The target is a helix-turn-helix transcriptional regulator from Ktedonobacterales, possibly just one domain of it.

Target sequence: MIVTKSQLKAHEGGGPVTLRQLRESRLLSQNDLAVAVGVLQTTVSNWERGEQRPQFAQLRKLAEFFKLNPQELQQVIEETMAKKS

Starting nanobody, numbered sequentially along the chain: QVQLVESGGGLVQAGGSLRLSCAASGYTSSIAAMGWYRQAPGKERELVAGISWSSGSTYYADSVKGRFTISRDNAKNTVYLQMNSLKPEDTAVYYCAANTRGSSPTQYWGQGTQVTVSS

Predicted complex (target, then binder):
Amino acid sequence: MIVTKSQLKAHEGGGPVTLRQLRESRLLSQNDLAVAVGVLQTTVSNWERGEQRPQFAQLRKLAEFFKLNPQELQQVIEETMAKKS
Amino acid sequence: QVQLVESGGGLVQAGGSLRLSCAASGYTSSIAAMGWYRQAPGKERELVAGISWSSGSTYYADSVKGRFTISRDNAKNTVYLQMNSLKPEDTAVYYCAANTRGSSPTQYWGQGTQVTVSS
Repeated sequence: MIVTKSQLKAHEGGGPVTLRQLRESRLLSQNDLAVAVGVLQTTVSNWERGEQRPQFAQLRKLAEFFKLNPQELQQVIEETMAKKS
Repeated sequence: QVQLVESGGGLVQAGGSLRLSCAASGYTSSIAAMGWYRQAPGKERELVAGISWSSGSTYYADSVKGRFTISRDNAKNTVYLQMNSLKPEDTAVYYCAANTRGSSPTQYWGQGTQVTVSS
């Protein structure tokens, strides 16, 4: 008999990425990203550790910098806030 | 100090493939990310592909996406760039780079390896 559709295989080769993963894979330092968005390096560190969310204006600059649409960036931020890293 | 040594470059016909390797040595525990840049004569150096060391997350420039694959072997502290479907426009010196962890990381570079794609 057949198949149960219990399977959501949505994540193996391309799961959601965190902000740190985006930055690192582009060989950027935290300071590089801070300069690009106009914040302190410690602010980037706080974002990446999930201790602070970027504000609306900062989200817009992040989306432009990484060339992500708002939904993609929101997913990155949600993944970052969810991980303990 | 981290030293990076590239290998695998050469001359290949358009449509062909090459695999570049970059072995890291020295204080490799400090590496947070590695990647490949390229520079053609008269052009600015551009990032082609990168990989986060701890997570394995990758990045590709649009010009190579779908044709190039970056991968790593953590046991050998080595990254690879598999380059398929090569075009004359891919001709360049390819440089391996590594970034260390931290807010002001050091970036290390290899000496470069020439890739030439003939039409």

All structures and binding changes described here are computed predictions, not laboratory measurements.

The first candidate is S103T, in CDR3, and it is predicted to perform on a par with the starting design, our baseline. Ser103 only grazes the target's Gln41, whereas Thr103 hydrogen-bonds to it through a backbone atom. The new bond brings no evident benefit, so we keep serine.

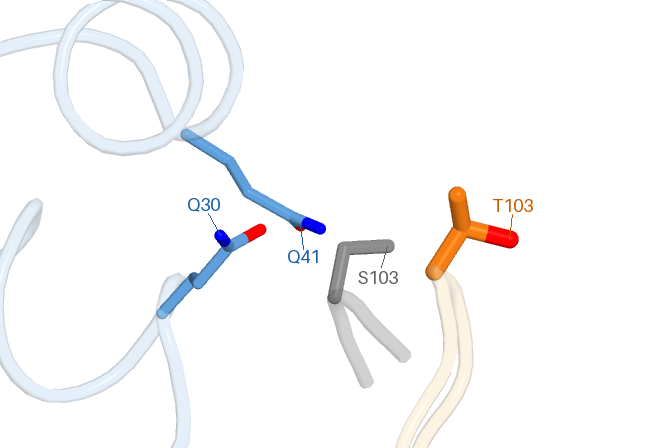
S103T near target Gln30 and Gln41, with the old side chain gray, the new one orange and target residues blue. Throughout, dashed lines are the polar contacts of just the one model drawn; the description keeps to bonds found in a majority of the models.

G50Q, in CDR2, greatly weakens predicted binding. Gly50 lies close to the target's Ser25 and Leu27, and with glutamine there the complex cannot be modelled reliably. Glycine has no side chain, so my inference is that this spot leaves little room for one.

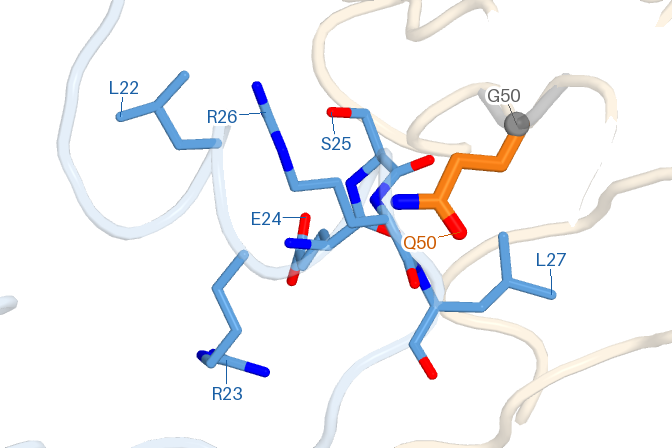
G50Q laid onto the baseline pose, beside target residues Leu22 through Leu27.

The N99E form, altered in CDR3, is expected to grip the target far less tightly. Asn99 rests against the target's Leu27 and hydrogen-bonds to its backbone, while the glutamate version finds no convincing binding mode. Glutamate is longer, charged and lacks asparagine's amide donor, any of which could spoil that fit.

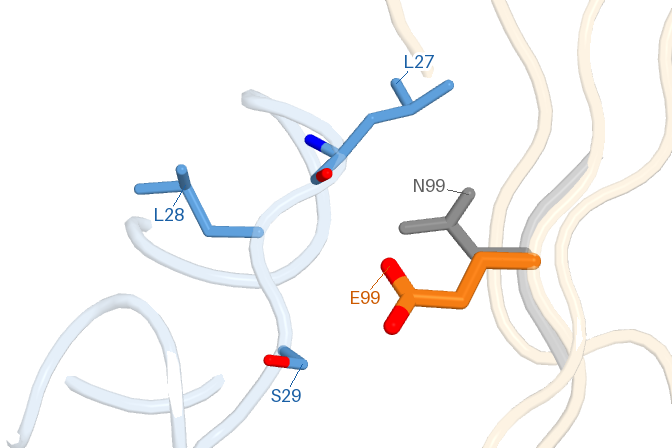
N99E laid onto the baseline pose, with target Leu27, Leu28 and Ser29.

The G35I variant, in CDR1, is one to drop, with much poorer predicted binding. Gly35 just brushes the target's Leu27. Isoleucine might seem a natural partner for leucine, but no dependable complex emerges, probably because the branched side chain takes up space the target needs.

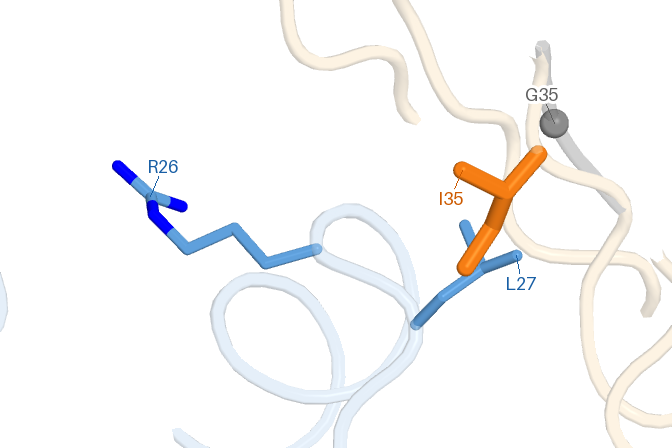
G35I laid onto the baseline pose, with target Arg26 and Leu27.

Against the target, the S57L form, changed in CDR2, is predicted to outperform the baseline. Ser57 touches and hydrogen-bonds to the target's Gln21. Leucine gives up that bond and, as the pose shifts, settles against His11, Val17, Gln21, Leu22 and Ser25. Covering this partly hydrophobic patch seems worth more than the polar contact, and S57L becomes the baseline.

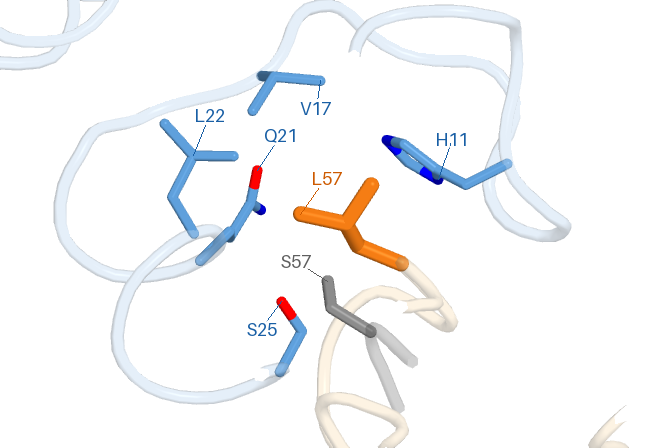
S57L among target His11, Val17, Gln21, Leu22 and Ser25.

A97F, in CDR3, leaves predicted binding essentially as it is. Ala97 hardly reaches the target's Leu27, while phenylalanine lies firmly against it. The binder's Leu47 also gains contact with Leu27, but Asn99 loses its packing there, so the changes may simply cancel. Alanine stays.

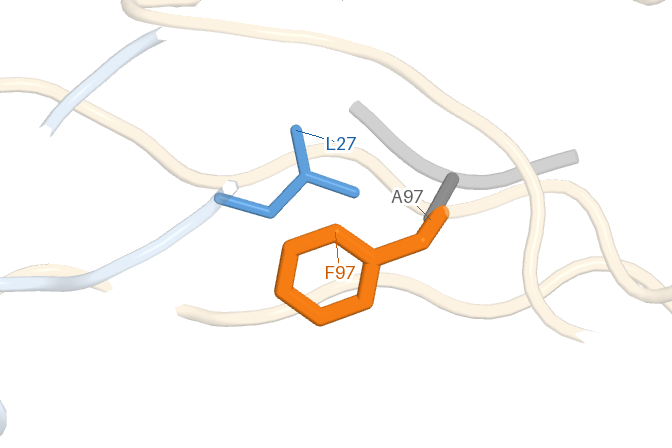
A97F beside target Leu27.

The S52T form, another CDR2 substitution, grips the target more tightly in the model. Ser52 hydrogen-bonds to the target's Glu24; threonine instead nestles against Gln21, Glu24 and Ser25, while the binder's Ser55 comes away from Gln21. The extra methyl group plausibly fills a small gap along the helix. We carry Thr52 forward with Leu57 as the baseline.

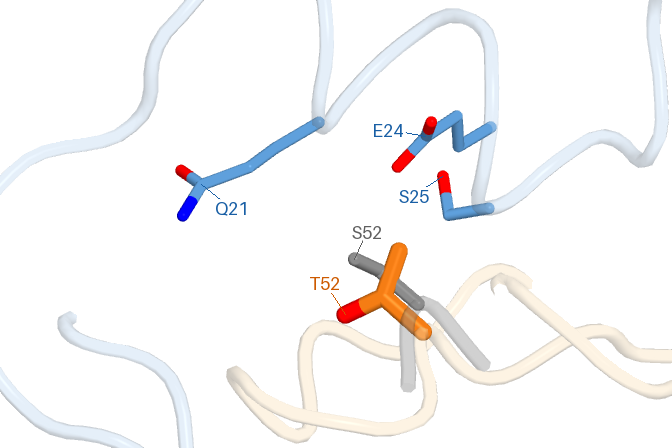
S52T against target Gln21, Glu24 and Ser25.

The L57S variant restores the original serine while retaining Thr52, and is predicted to bind far worse. Leucine's broad contact shrinks to a light touch on the target's Gln21 and Ser25, and the pose shifts. The binder's Ser55 loses a main-chain hydrogen bond to target Gly13, although Ser103 gains a backbone bond to Gln41. Leu57 evidently still matters with threonine present, and it stays.

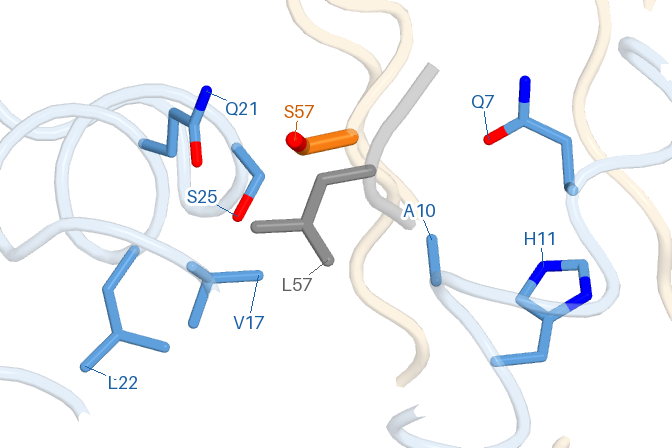
L57S with target Gln7, Ala10, His11, Val17, Gln21, Leu22 and Ser25.

The Y59E form, in CDR2, is computed to perform worse than the baseline. Tyr59 lies against the target's Ser25 and Arg26; glutamate keeps both contacts and adds a salt bridge to Arg26. Elsewhere, the binder's Tyr37 meets Leu27 and the Ser55 bond to Gly13 disappears. An aromatic ring may simply suit this surface better than a complementary charge does.

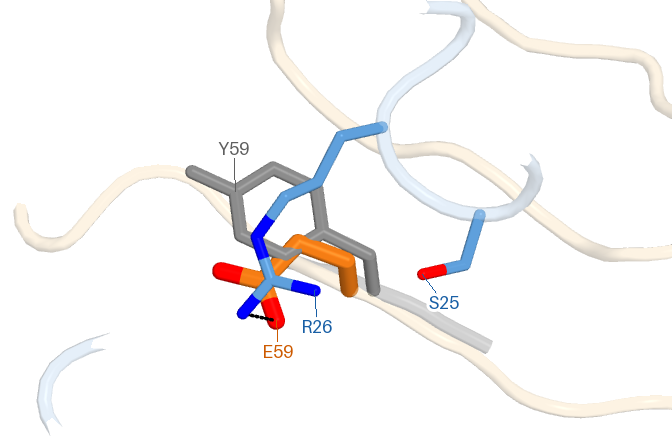
Y59E beside target Ser25 and Arg26.

P105S, in CDR3, makes no real difference to predicted binding. Proline sits against the target's Ser29, which serine only skims. Meanwhile the binder's Tyr37 picks up Leu27 and Ser103 forms a backbone hydrogen bond with Gln41, perhaps making up the loss. The baseline is unchanged.

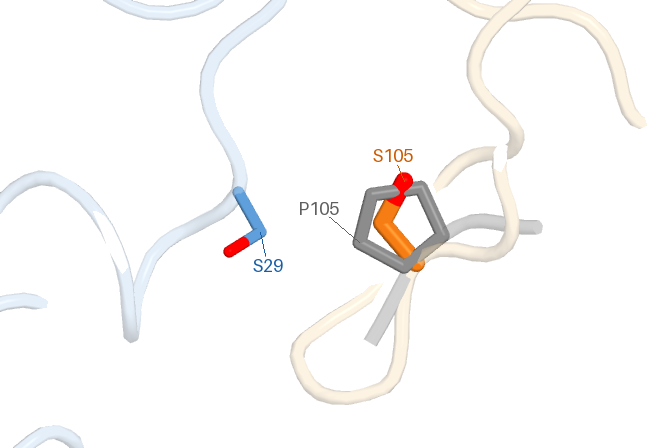
P105S beside target Ser29.

The S104Q form, also in CDR3, is expected to hold the target about as tightly as the baseline. Ser104 is at the fringe of the target's Gln41, and glutamine finds no lasting partner. The binder's Arg101 gains a salt bridge to Glu24, while Ser55 loses its bond to Gly13 and Pro105 leaves Ser29. With no net gain, we keep serine.

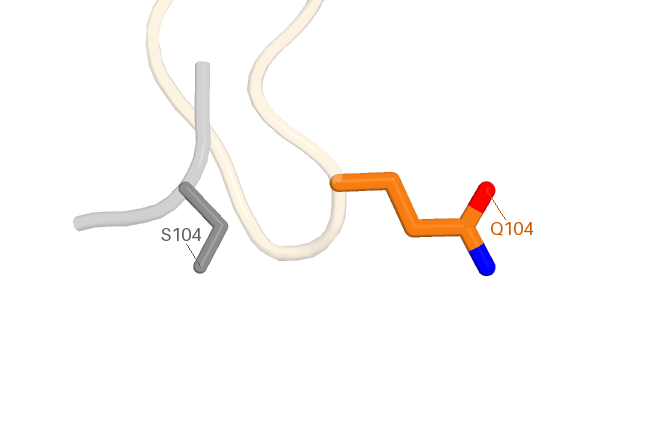
S104Q with the earlier binder laid onto the new pose, and no target residue near enough to draw.

The T52R variant, in CDR2, is a drop, binding far worse in the prediction. Arginine keeps threonine's contacts with the target's Gln21, Glu24 and Ser25 and adds a salt bridge to Glu24. However, the binder's Ala33 loses Glu24, Ser55 loses Gly13 and Leu57 loses His11. This suggests a side chain too large to fit without disturbing its neighbours.

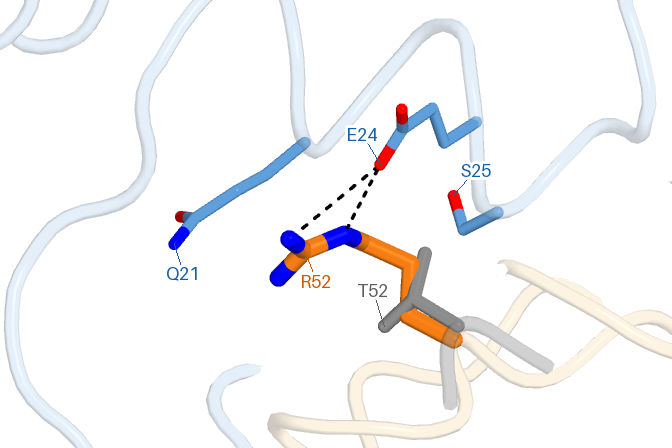
T52R against target Gln21, Glu24 and Ser25.

Against the target, the S103A form is predicted to roughly match the baseline. In the current pose this CDR3 serine leans on the target's Gln30, whereas alanine makes no consistent contact. The Ser55 bond to Gly13 also goes, at no apparent cost. Serine stays, though threonine and alanine both seem tolerated.

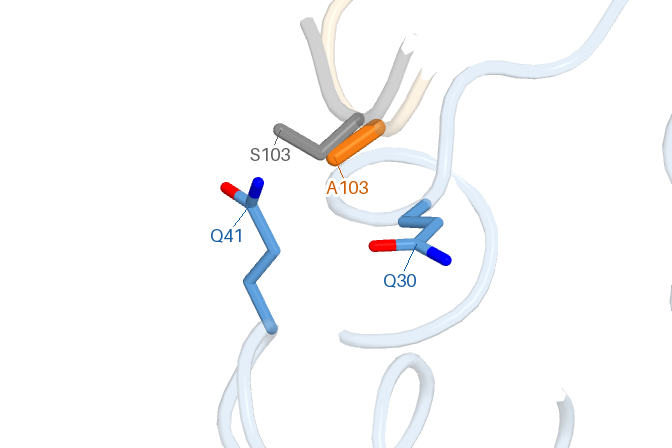
S103A near target Gln30 and Gln41.

S55P, in CDR2, weakens predicted binding. Ser55 makes a backbone hydrogen bond with the target's His11 and pairs main chain to main chain with Gly13. Proline loses these and touches Gln21, while the binder's Gly56 bonds to the backbone of Glu12. Losing the Gly13 bond has been harmless in other candidates, so I suspect the lost His11 bond or proline's rigidity. We keep serine.

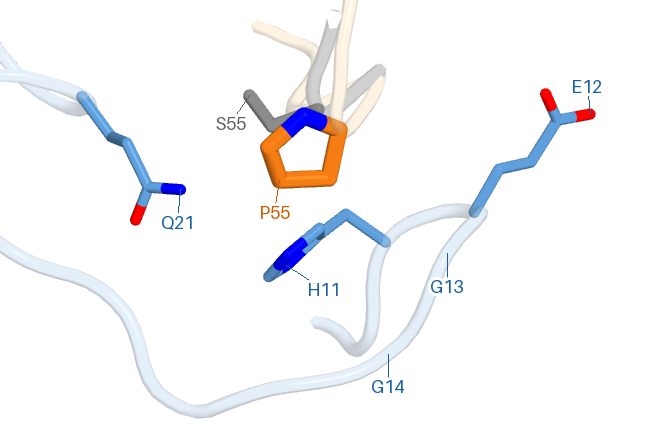
S55P with target His11, Glu12, Gly13, Gly14 and Gln21.

The T52K form, in CDR2, grips the target much less tightly in the model. Like arginine, lysine retains threonine's contacts with the target's Gln21, Glu24 and Ser25 and forms a salt bridge with Glu24. This time nothing is lost elsewhere, so the contacts alone do not explain the result. A long, positively charged side chain may be costly to confine here, and threonine stays.

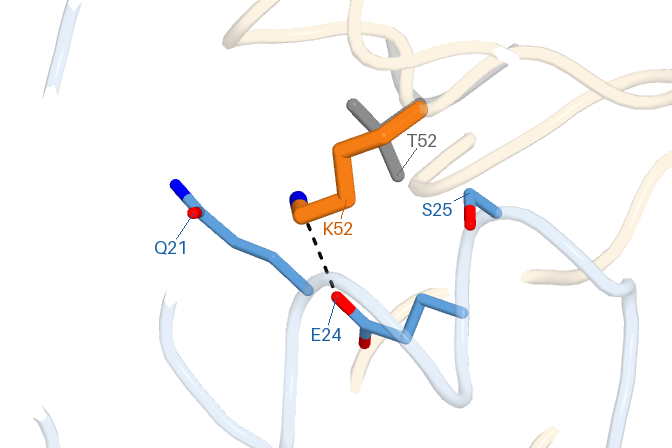
T52K against target Gln21, Glu24 and Ser25.

The Y59L variant, in CDR2, is one to discard, with far poorer predicted binding. Tyrosine covers the target's Ser25 and Arg26, but with leucine no trustworthy arrangement of the complex appears. Taken with Y59E, this suggests that neither charge nor aliphatic bulk replaces the flat ring and its hydroxyl.

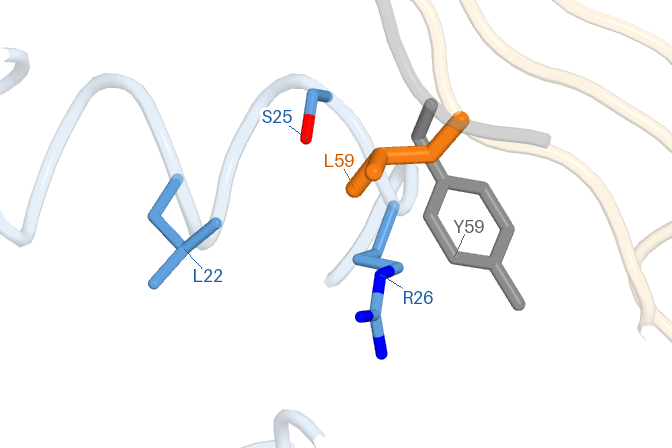
Y59L laid onto the baseline pose, with target Leu22, Ser25 and Arg26.

The best design overall is S52T+S57L. It is predicted to bind far better than the starting nanobody, although its modelled interface is only moderately certain.

Final sequence: QVQLVESGGGLVQAGGSLRLSCAASGYTSSIAAMGWYRQAPGKERELVAGITWSSGLTYYADSVKGRFTISRDNAKNTVYLQMNSLKPEDTAVYYCAANTRGSSPTQYWGQGTQVTVSS

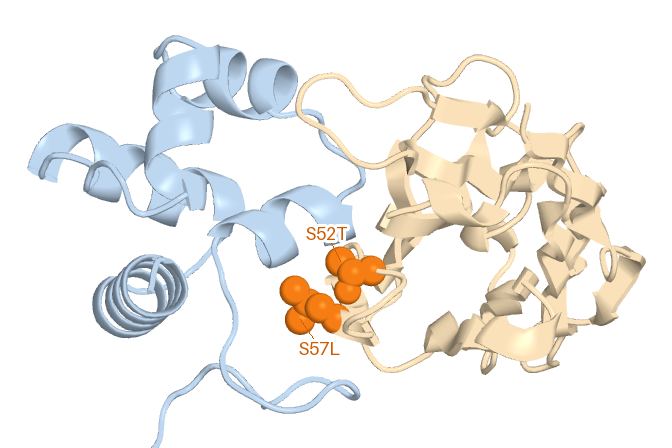
The whole final complex, with the target pale blue, the binder pale orange and the side chains that differ from the start as orange spheres.

For this target, the predictions favor a close fit between CDR2 and the helix running from Gln21 to Arg26. They call for a compact threonine at binder position 52, a hydrophobic leucine at 57 reaching toward target Val17 and Leu22, and an aromatic tyrosine at 59 over Ser25 and Arg26. Serine is preferred to proline at 55, beside the target's His11 to Gly13 loop. Around target Leu27, they favor keeping Asn99 and the glycines at 35 and 50, though only one alternative was tried at each.

The binder's Ala33, Leu47 and Asp62 also meet target Glu24, Arg26 and Lys67, respectively, but their importance is untested. Positions 97 and 103 to 105 tolerate the substitutions tried without benefit. The main things to avoid are bulk at the two glycines and giving up a well-fitting side chain for a salt bridge: arginine or lysine at 52 and glutamate at 59 all find their charged partners, yet all weaken predicted binding.